User: The target is a putative phage head-tail adaptor.

Target sequence: MAECRLNERIIIEELAIIQNSNGFEEEKWHEYYRCWSSFKKVKGSKFIAAKADNAENIVTFTIRYCNKVKILLDIEAINKFRINFKGHYYKLEYVDDYDQGHEWVDLKAKIIS

Starting minibinder: GDDEDDDDEEELYAWVRLLQRAIDRGDPRAEQLVRLVEILLPYGSPRFRRAARRVIRLARAAQQ

Predicted starting complex, target first:
């Protein structure tokens, strides 16, 4: 891995399910944590280039580990959090504490079209 | 492409290694990662797909 440059601002948003005045559940996303990240798209092989439509936009956001992001490592986090990057939303798919070192966290995500 | 282009798949193989490490440590979230690796299968070479499918099978055998 090259040196990690945290040059892209992201908002990690949390899903709140609240009951409205009519008794129905309503989903609302709110800002949970705003941080610097390193952004990387998955690069294809020559087979992807020959056959691809690029519809599958799987990306990695790398951020610093801290107490605020520790919750993202929970198994349920992918259903409770998403990433807002430059006004595009990314579904959180897997969260990796790199080498279990508590220094860097990789957020593996897919763009929500 | 030729064998020198295998470095273009380095990130794809990193996903396979990530899944293998999750299996080795008994990560209960391994299936989340399996689903991502499955999405990546058509984006890699046949060599990548064989390696990825092997690790997917191991992950699922470990989960019940």
């Amino acid at each position: 891995m090259a040196e990690c440059r945290l040059n892209e601002r992201i908002i990690i948003e949390e899903l709140a399910i609240i009951q409205n005045s009519n008794g129905f559940e309503e989903e609302k996303w709110h800002e949970y944590y705003r941080c610097w990240s390193s952004f990387k798209k998955v690069k294809g092989s020559k087979f992807i280039a020959a056959k691809a439509d690029n519809a599958e936009n799987i990306v990695t956001f790398t951020i610093r580990y801290c107490n605020k992001v520790k919750i993202l490592l929970d198994i349920e986090a992918i259903n409770k959090f998403r990433i807002n990057f430059k006004g595009h939303y990314y579904k959180l798919e897997y969260v990796d504490d790199y080498d279990q070192g508590h220094e860097w966290v990789d957020l593996k995500a897919k763009i929500i079209s | 492409g030729d064998d020198e282009d295998d470095d273009d798949e380095e990130e794809l193989y990193a996903w396979v290694r990530l899944l293998q490490r999750a299996i080795d440590r008994g990560d209960p979230r391994a299936e989340q990662l399996v689903r991502l690796v499955e999405i990546l299968l058509p984006y890699g070479s046949p060599r990548f797909r064989r390696a990825a499918r092997r690790v997917i099978r191991l992950a699922r055998a470990a989960q019940q």

What is the site like?

Advisor: Target strands present Ile58 and Tyr94 among charged residues, including Lys40, Glu93, Lys108 and Lys110, with loops around Ser45 and Ile75 alongside. Every structure and change in binding described here is predicted, not measured.

User: What does D27I/Y43E do? Binder Asp27 hydrogen-bonds to target Tyr94, and binder Tyr43 rests against target Ile48.

Advisor: Predicted binding is much weaker, with no reliable pose. Losing either contact could be responsible.

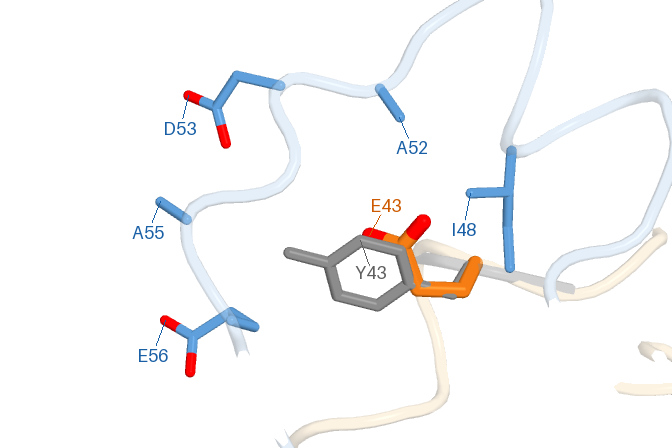
Y43E overlaid on the parent pose near target Ile48 and Glu56, with the old side chain gray, the new orange and target residues blue. These views use one predicted model apiece and draw its polar contacts as dashes; some don't hold up in repeat predictions, and the text doesn't count them.

User: And E11L/P28V? Binder Glu11 forms a salt bridge with target Lys40, while binder Pro28 grazes target Ile75.

Advisor: This mutant is predicted to bind more weakly. Neither new residue holds a contact, and leucine's inability to pair with lysine may explain the loss.

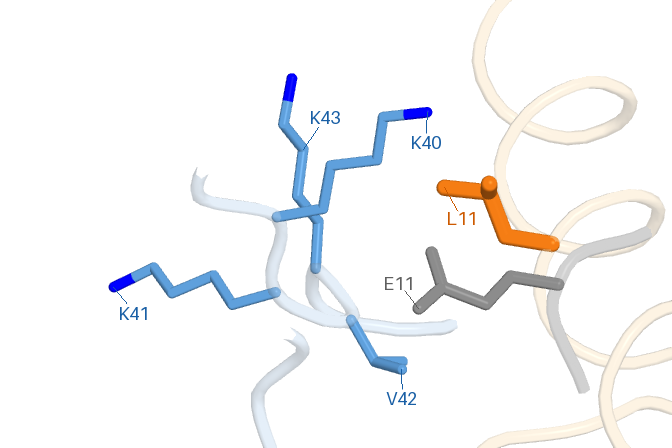
E11L beside target Lys40 and Val42.

User: What about D8Y/W15F/P28W? Binder Trp15 lies against target Val42, Ile58 and Lys108. Binder Asp8 brushes target Lys43 and Gly44, as Pro28 does Ile75.

Advisor: Modelled binding weakens. Phenylalanine keeps tryptophan's partners, tyrosine meets target Lys43 through Ser45, and the new tryptophan reaches Ile75, so the contacts do not explain it.

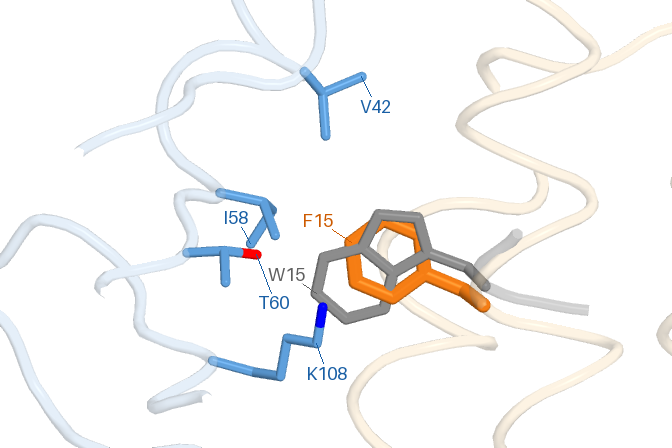
W15F among target Val42, Ile58 and Lys108.

User: How does G1N/I39V/S45Q fare? Binder Gly1 has no lasting contact, while its Ile39 and Ser45 touch target Ile58 and Phe47, respectively.

Advisor: Predicted binding is essentially unchanged, and the mutant is not kept. Valine and glutamine retain the same partners, which probably makes them tolerable.

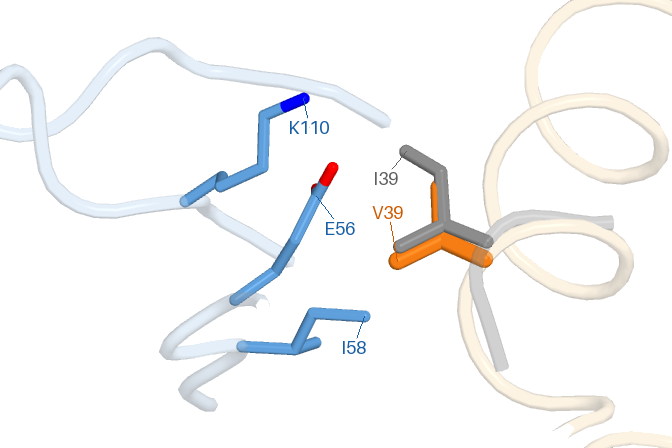
I39V near target Ile58 and Lys110.

User: What happens with E11I/R25D/D27V? Binder Glu11 pairs with target Lys40. Binder Arg25 and Asp27 hydrogen-bond to target Tyr94, the arginine also touching Gln100.

Advisor: Binding is expected to be far weaker, and no dependable pose emerges. Removing polar contacts at separate parts of the site may be too costly.

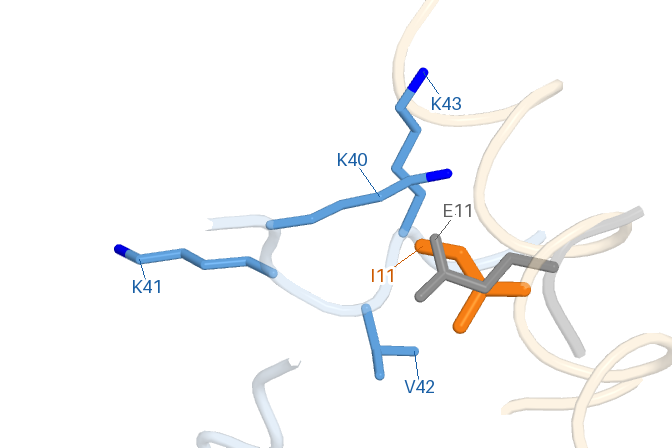
E11I superimposed on the parent pose beside target Lys40 and Lys43.

User: And D5E/W15L/Y43L? Binder Asp5 skims target Lys46, the tryptophan covers target Val42, Ile58 and Lys108, and the tyrosine meets Ile48.

Advisor: Predicted binding is stronger, so this becomes the parent sequence. Binder Leu43 touches target Ala55 and forms a backbone hydrogen bond with target Ser45, while the other new residues make only light contact. Target Tyr94 now hydrogen-bonds to binder Arg29 instead of Arg25 and Asp27, and binder Glu11 gains target Thr60 and Lys108. Smaller side chains may let the helices settle better, though no replacement can be credited alone.

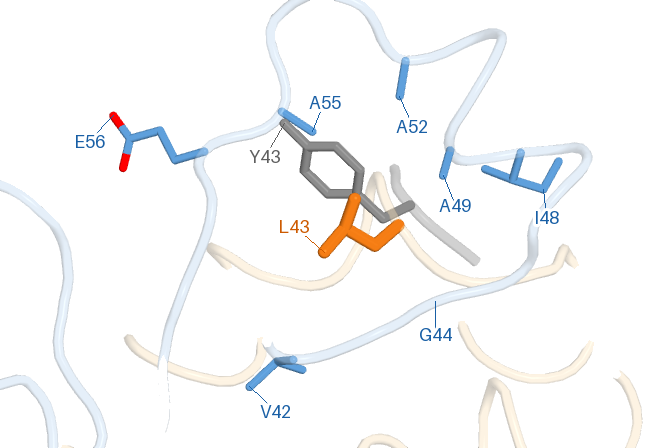
Y43L near target Val42, Ile48 and Ala55.

User: From that parent sequence, what does L18F/R29K/P42F do? Binder Leu18 contacts target Tyr94 and Asp96. Binder Arg29 touches target Ile75 and hydrogen-bonds to Tyr94 and the Val95 backbone. The proline grazes target Ile48 and Ala52.

Advisor: Computed binding is much weaker, leaving the pose uncertain. Lysine probably cannot reproduce arginine's spread of hydrogen bonds, although either phenylalanine could also interfere.

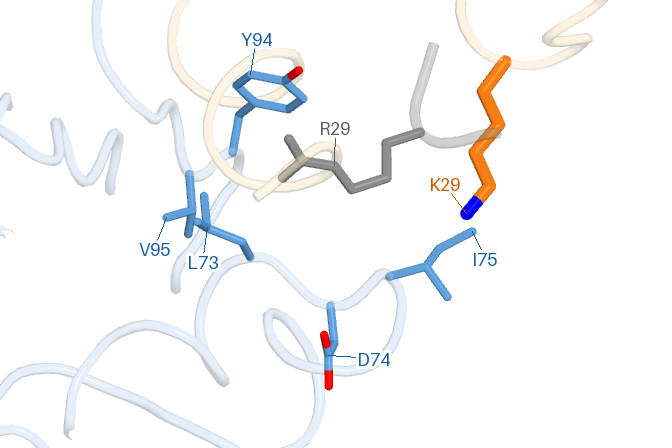
R29K overlaid on the parent pose near target Ile75, Tyr94 and Val95.

User: What about E9D/I39D? Binder Glu9 touches target Ser45, and binder Ile39 touches target Ile58.

Advisor: The prediction is stronger binding, and both replacements enter the parent sequence. Binder Asp9 hydrogen-bonds to the side chain and backbone of target Ser45. Binder Asp39 keeps target Ile58 and adds a salt bridge to Lys110, despite the like charge of nearby Glu93. Short acidic side chains seem well placed for these partners, but their contributions are not separated.

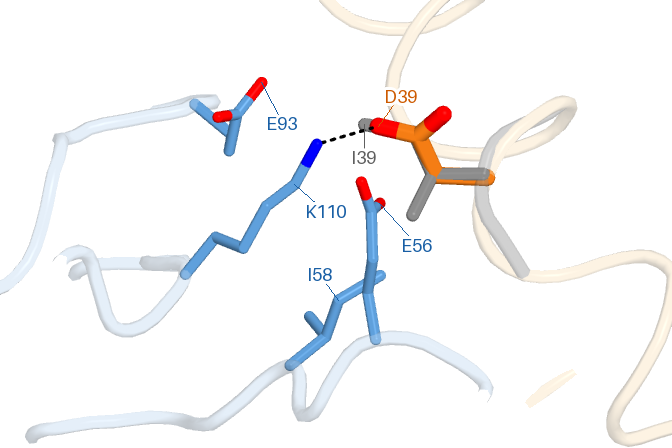
I39D among target Ile58, Glu93 and Lys110.

User: And R25H/Q32Y? Binder Arg25 now only brushes target Tyr94 and Gln100. Binder Gln32 hydrogen-bonds to the target's Ile75 backbone and rests against Ile78.

Advisor: Much weaker binding is predicted. Histidine has no stable partner, but tyrosine keeps both of glutamine's interactions, so the contacts hardly account for so large a loss.

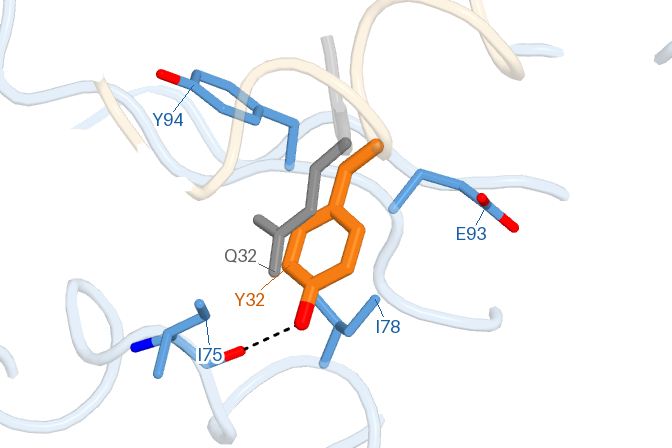
Q32Y beside target Ile75 and Ile78.

User: How does E11V/L33R fare? Binder Glu11 pairs with target Lys40, and binder Leu33 leans on target Tyr94.

Advisor: It is far weaker in predicted binding, without a trustworthy pose. Removing a salt bridge and putting charge into a hydrophobic contact could both hurt.

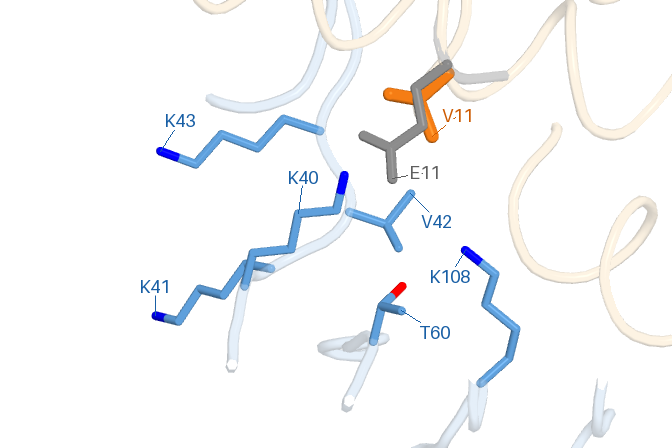
E11V placed on the parent pose near target Lys40, Thr60 and Lys108.

User: What about P28M/Q32E/L43G? The proline grazes target Ile75, and the glutamine holds its backbone and Ile78. Binder Leu43 now touches target Val42 and Phe47, with backbone bonds to target Ser45 and Lys46.

Advisor: Modelled binding weakens sharply. Methionine adds little, glutamate keeps only target Ile78, and glycine keeps only the bond to target Ser45. Losing glutamine's hydrogen-bond donor and leucine's packing plausibly both matter.

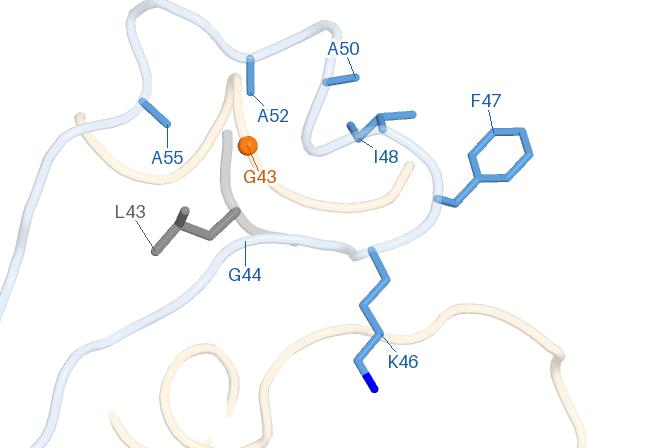
L43G near target Lys46 and Phe47.

User: And R29F/L36S? Binder Arg29 hydrogen-bonds to target Tyr94 and the Leu73 and Val95 backbones, also touching Ile75. Binder Leu36 contacts target Ile58 and Lys108.

Advisor: Expected binding is much weaker, and the pose is unresolved. Phenylalanine cannot donate those bonds and serine offers little hydrophobic surface, so either may be responsible.

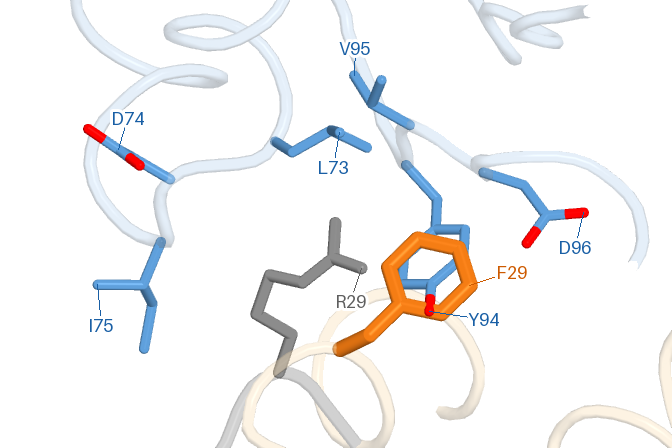
R29F overlaid on the parent pose near target Leu73, Tyr94 and Val95.

User: What does P42D/P46W do? Both binder prolines skim target Lys46, and Pro42 also grazes target Ala50.

Advisor: Predicted binding is weaker. Aspartate only brushes target Lys46, and tryptophan finds no steady partner. Binder Glu5, Asp8 and Asp9 each lose an interaction with target Ser45, suggesting an indirect disturbance at that loop.

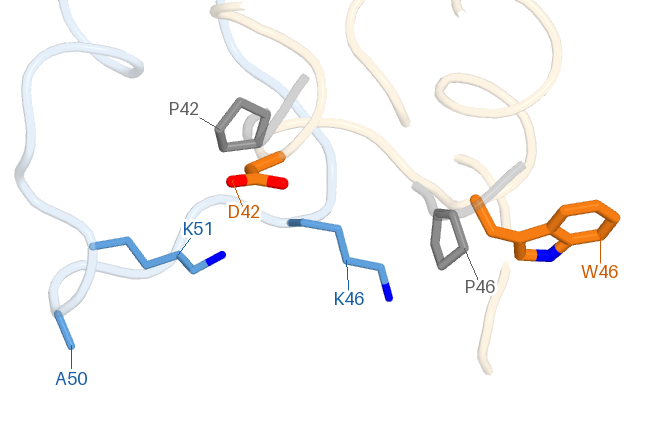
P42D/P46W near target Lys46, Ala50 and Lys51.

User: And I23V/D39R? Binder Ile23 has no regular partner, while Asp39 touches target Ile58 and pairs with Lys110 near Glu93.

Advisor: Binding comes out weaker in the prediction. Valine remains unengaged, while arginine pairs with target Glu93 but loses Ile58 and sits against positively charged Lys110. That exchange appears unfavorable.

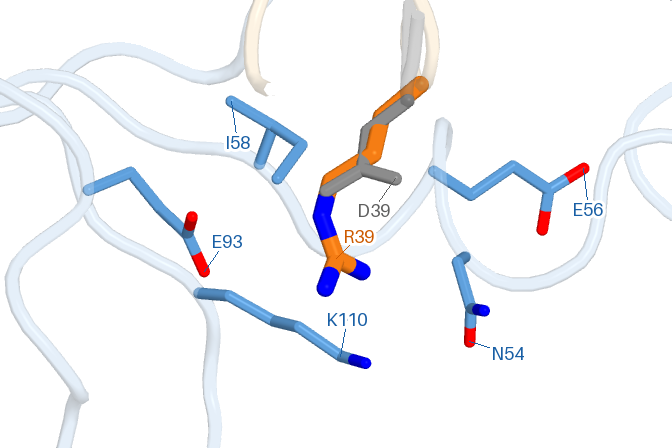
D39R near target Glu93 and Lys110.

User: What about D9E/D24R/Q32N? Binder Asp9 hydrogen-bonds to target Ser45, binder Asp24 lacks a steady contact, and the glutamine holds target Ile75 and Ile78.

Advisor: This mutant is predicted to bind far more weakly. Glutamate merely grazes target Ser45, arginine stays unengaged, and asparagine switches to the target's Glu93 backbone. Side-chain length may matter at both hydrogen-bonding positions.

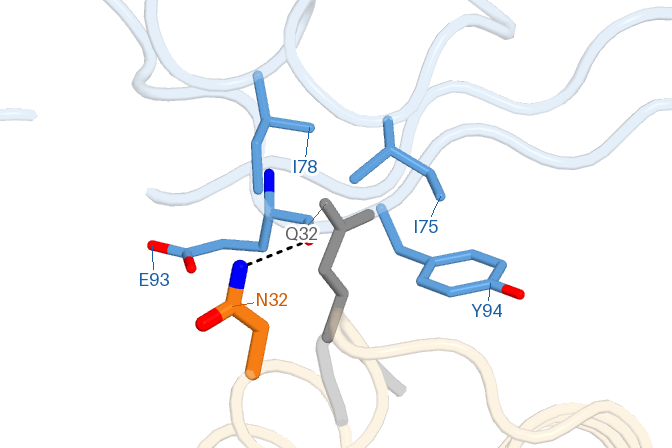
Q32N among target Ile75, Ile78 and Glu93.

User: How does D9E/Q32L/D39E fare? The old residues bond to target Ser45, the Ile75 backbone and Lys110, respectively.

Advisor: Computed binding is again much weaker. Binder Glu9 and Leu32 touch target Ser45 and Ile78 without hydrogen bonds, while binder Glu39 keeps the salt bridge but loses target Ile58. The missing hydrogen bonds are a plausible cause.

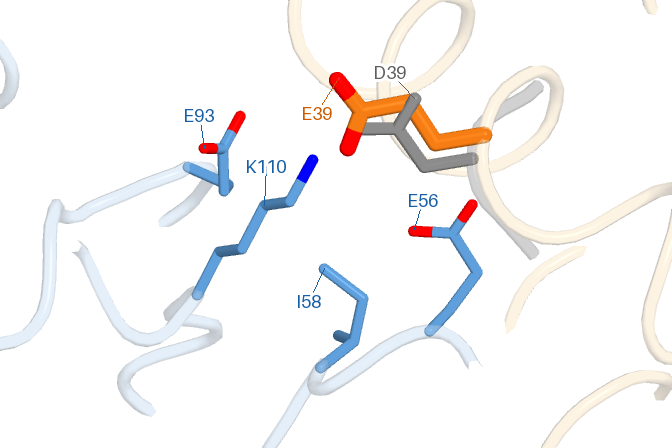
D39E beside target Ile58, Glu93 and Lys110.

User: And D9E/L18R/Q32L? The aspartate and glutamine bond to target Ser45 and Ile75, and binder Leu18 touches target Asp96.

Advisor: Predicted binding weakens greatly, and the pose shifts. Binder Arg18 pairs with target Asp96 and Asp106 but lies near Lys108. The glutamate disengages, and the new leucine contacts target Ile75, Ile78 and Tyr94. These gains apparently cannot offset the lost hydrogen bonds and possible repulsion.

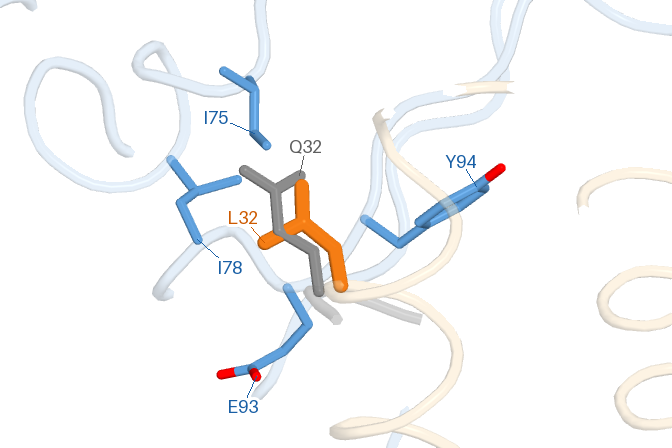
Q32L among target Ile75, Ile78 and Tyr94.

User: Which design is best overall?

Advisor: The parent sequence carrying D5E/E9D/W15L/I39D/Y43L, with a confidently modelled interface and much stronger predicted binding than the start.

Final sequence: GDDEEDDDDEELYALVRLLQRAIDRGDPRAEQLVRLVEDLLPLGSPRFRRAARRVIRLARAAQQ

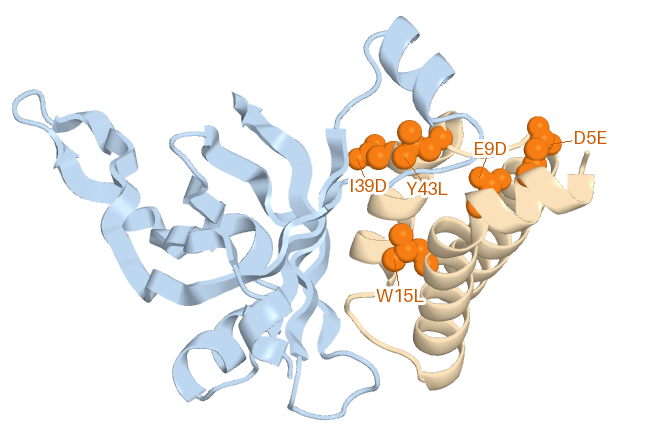
The final complex, with the target pale blue, the binder pale orange and side chains differing from the start as orange spheres.

User: What does this target want from a binder?

Advisor: The predictions favor hydrophobic packing bordered by well-fitted polar contacts, though replacements always come in groups, leaving individual roles inferred. Binder Leu33, Leu36, Leu40 and Leu43 cover target Tyr94, Ile58, Val42 and Phe47, and binder positions 15 and 43 need no aromatic ring. Binder Glu5, Glu11 and Asp39 supply acids for target Lys46, Lys40 and Lys110. The binder's short Asp9 suits target Ser45, while binder Arg29 and Gln32 donate hydrogen bonds to the target backbone at Leu73, Val95 and Ile75.

The predictions argue against making binder Glu11 hydrophobic, reversing the charge at 39, putting polar residues at 33 or 36, and replacing Arg29 or Gln32, even with close chemical relatives.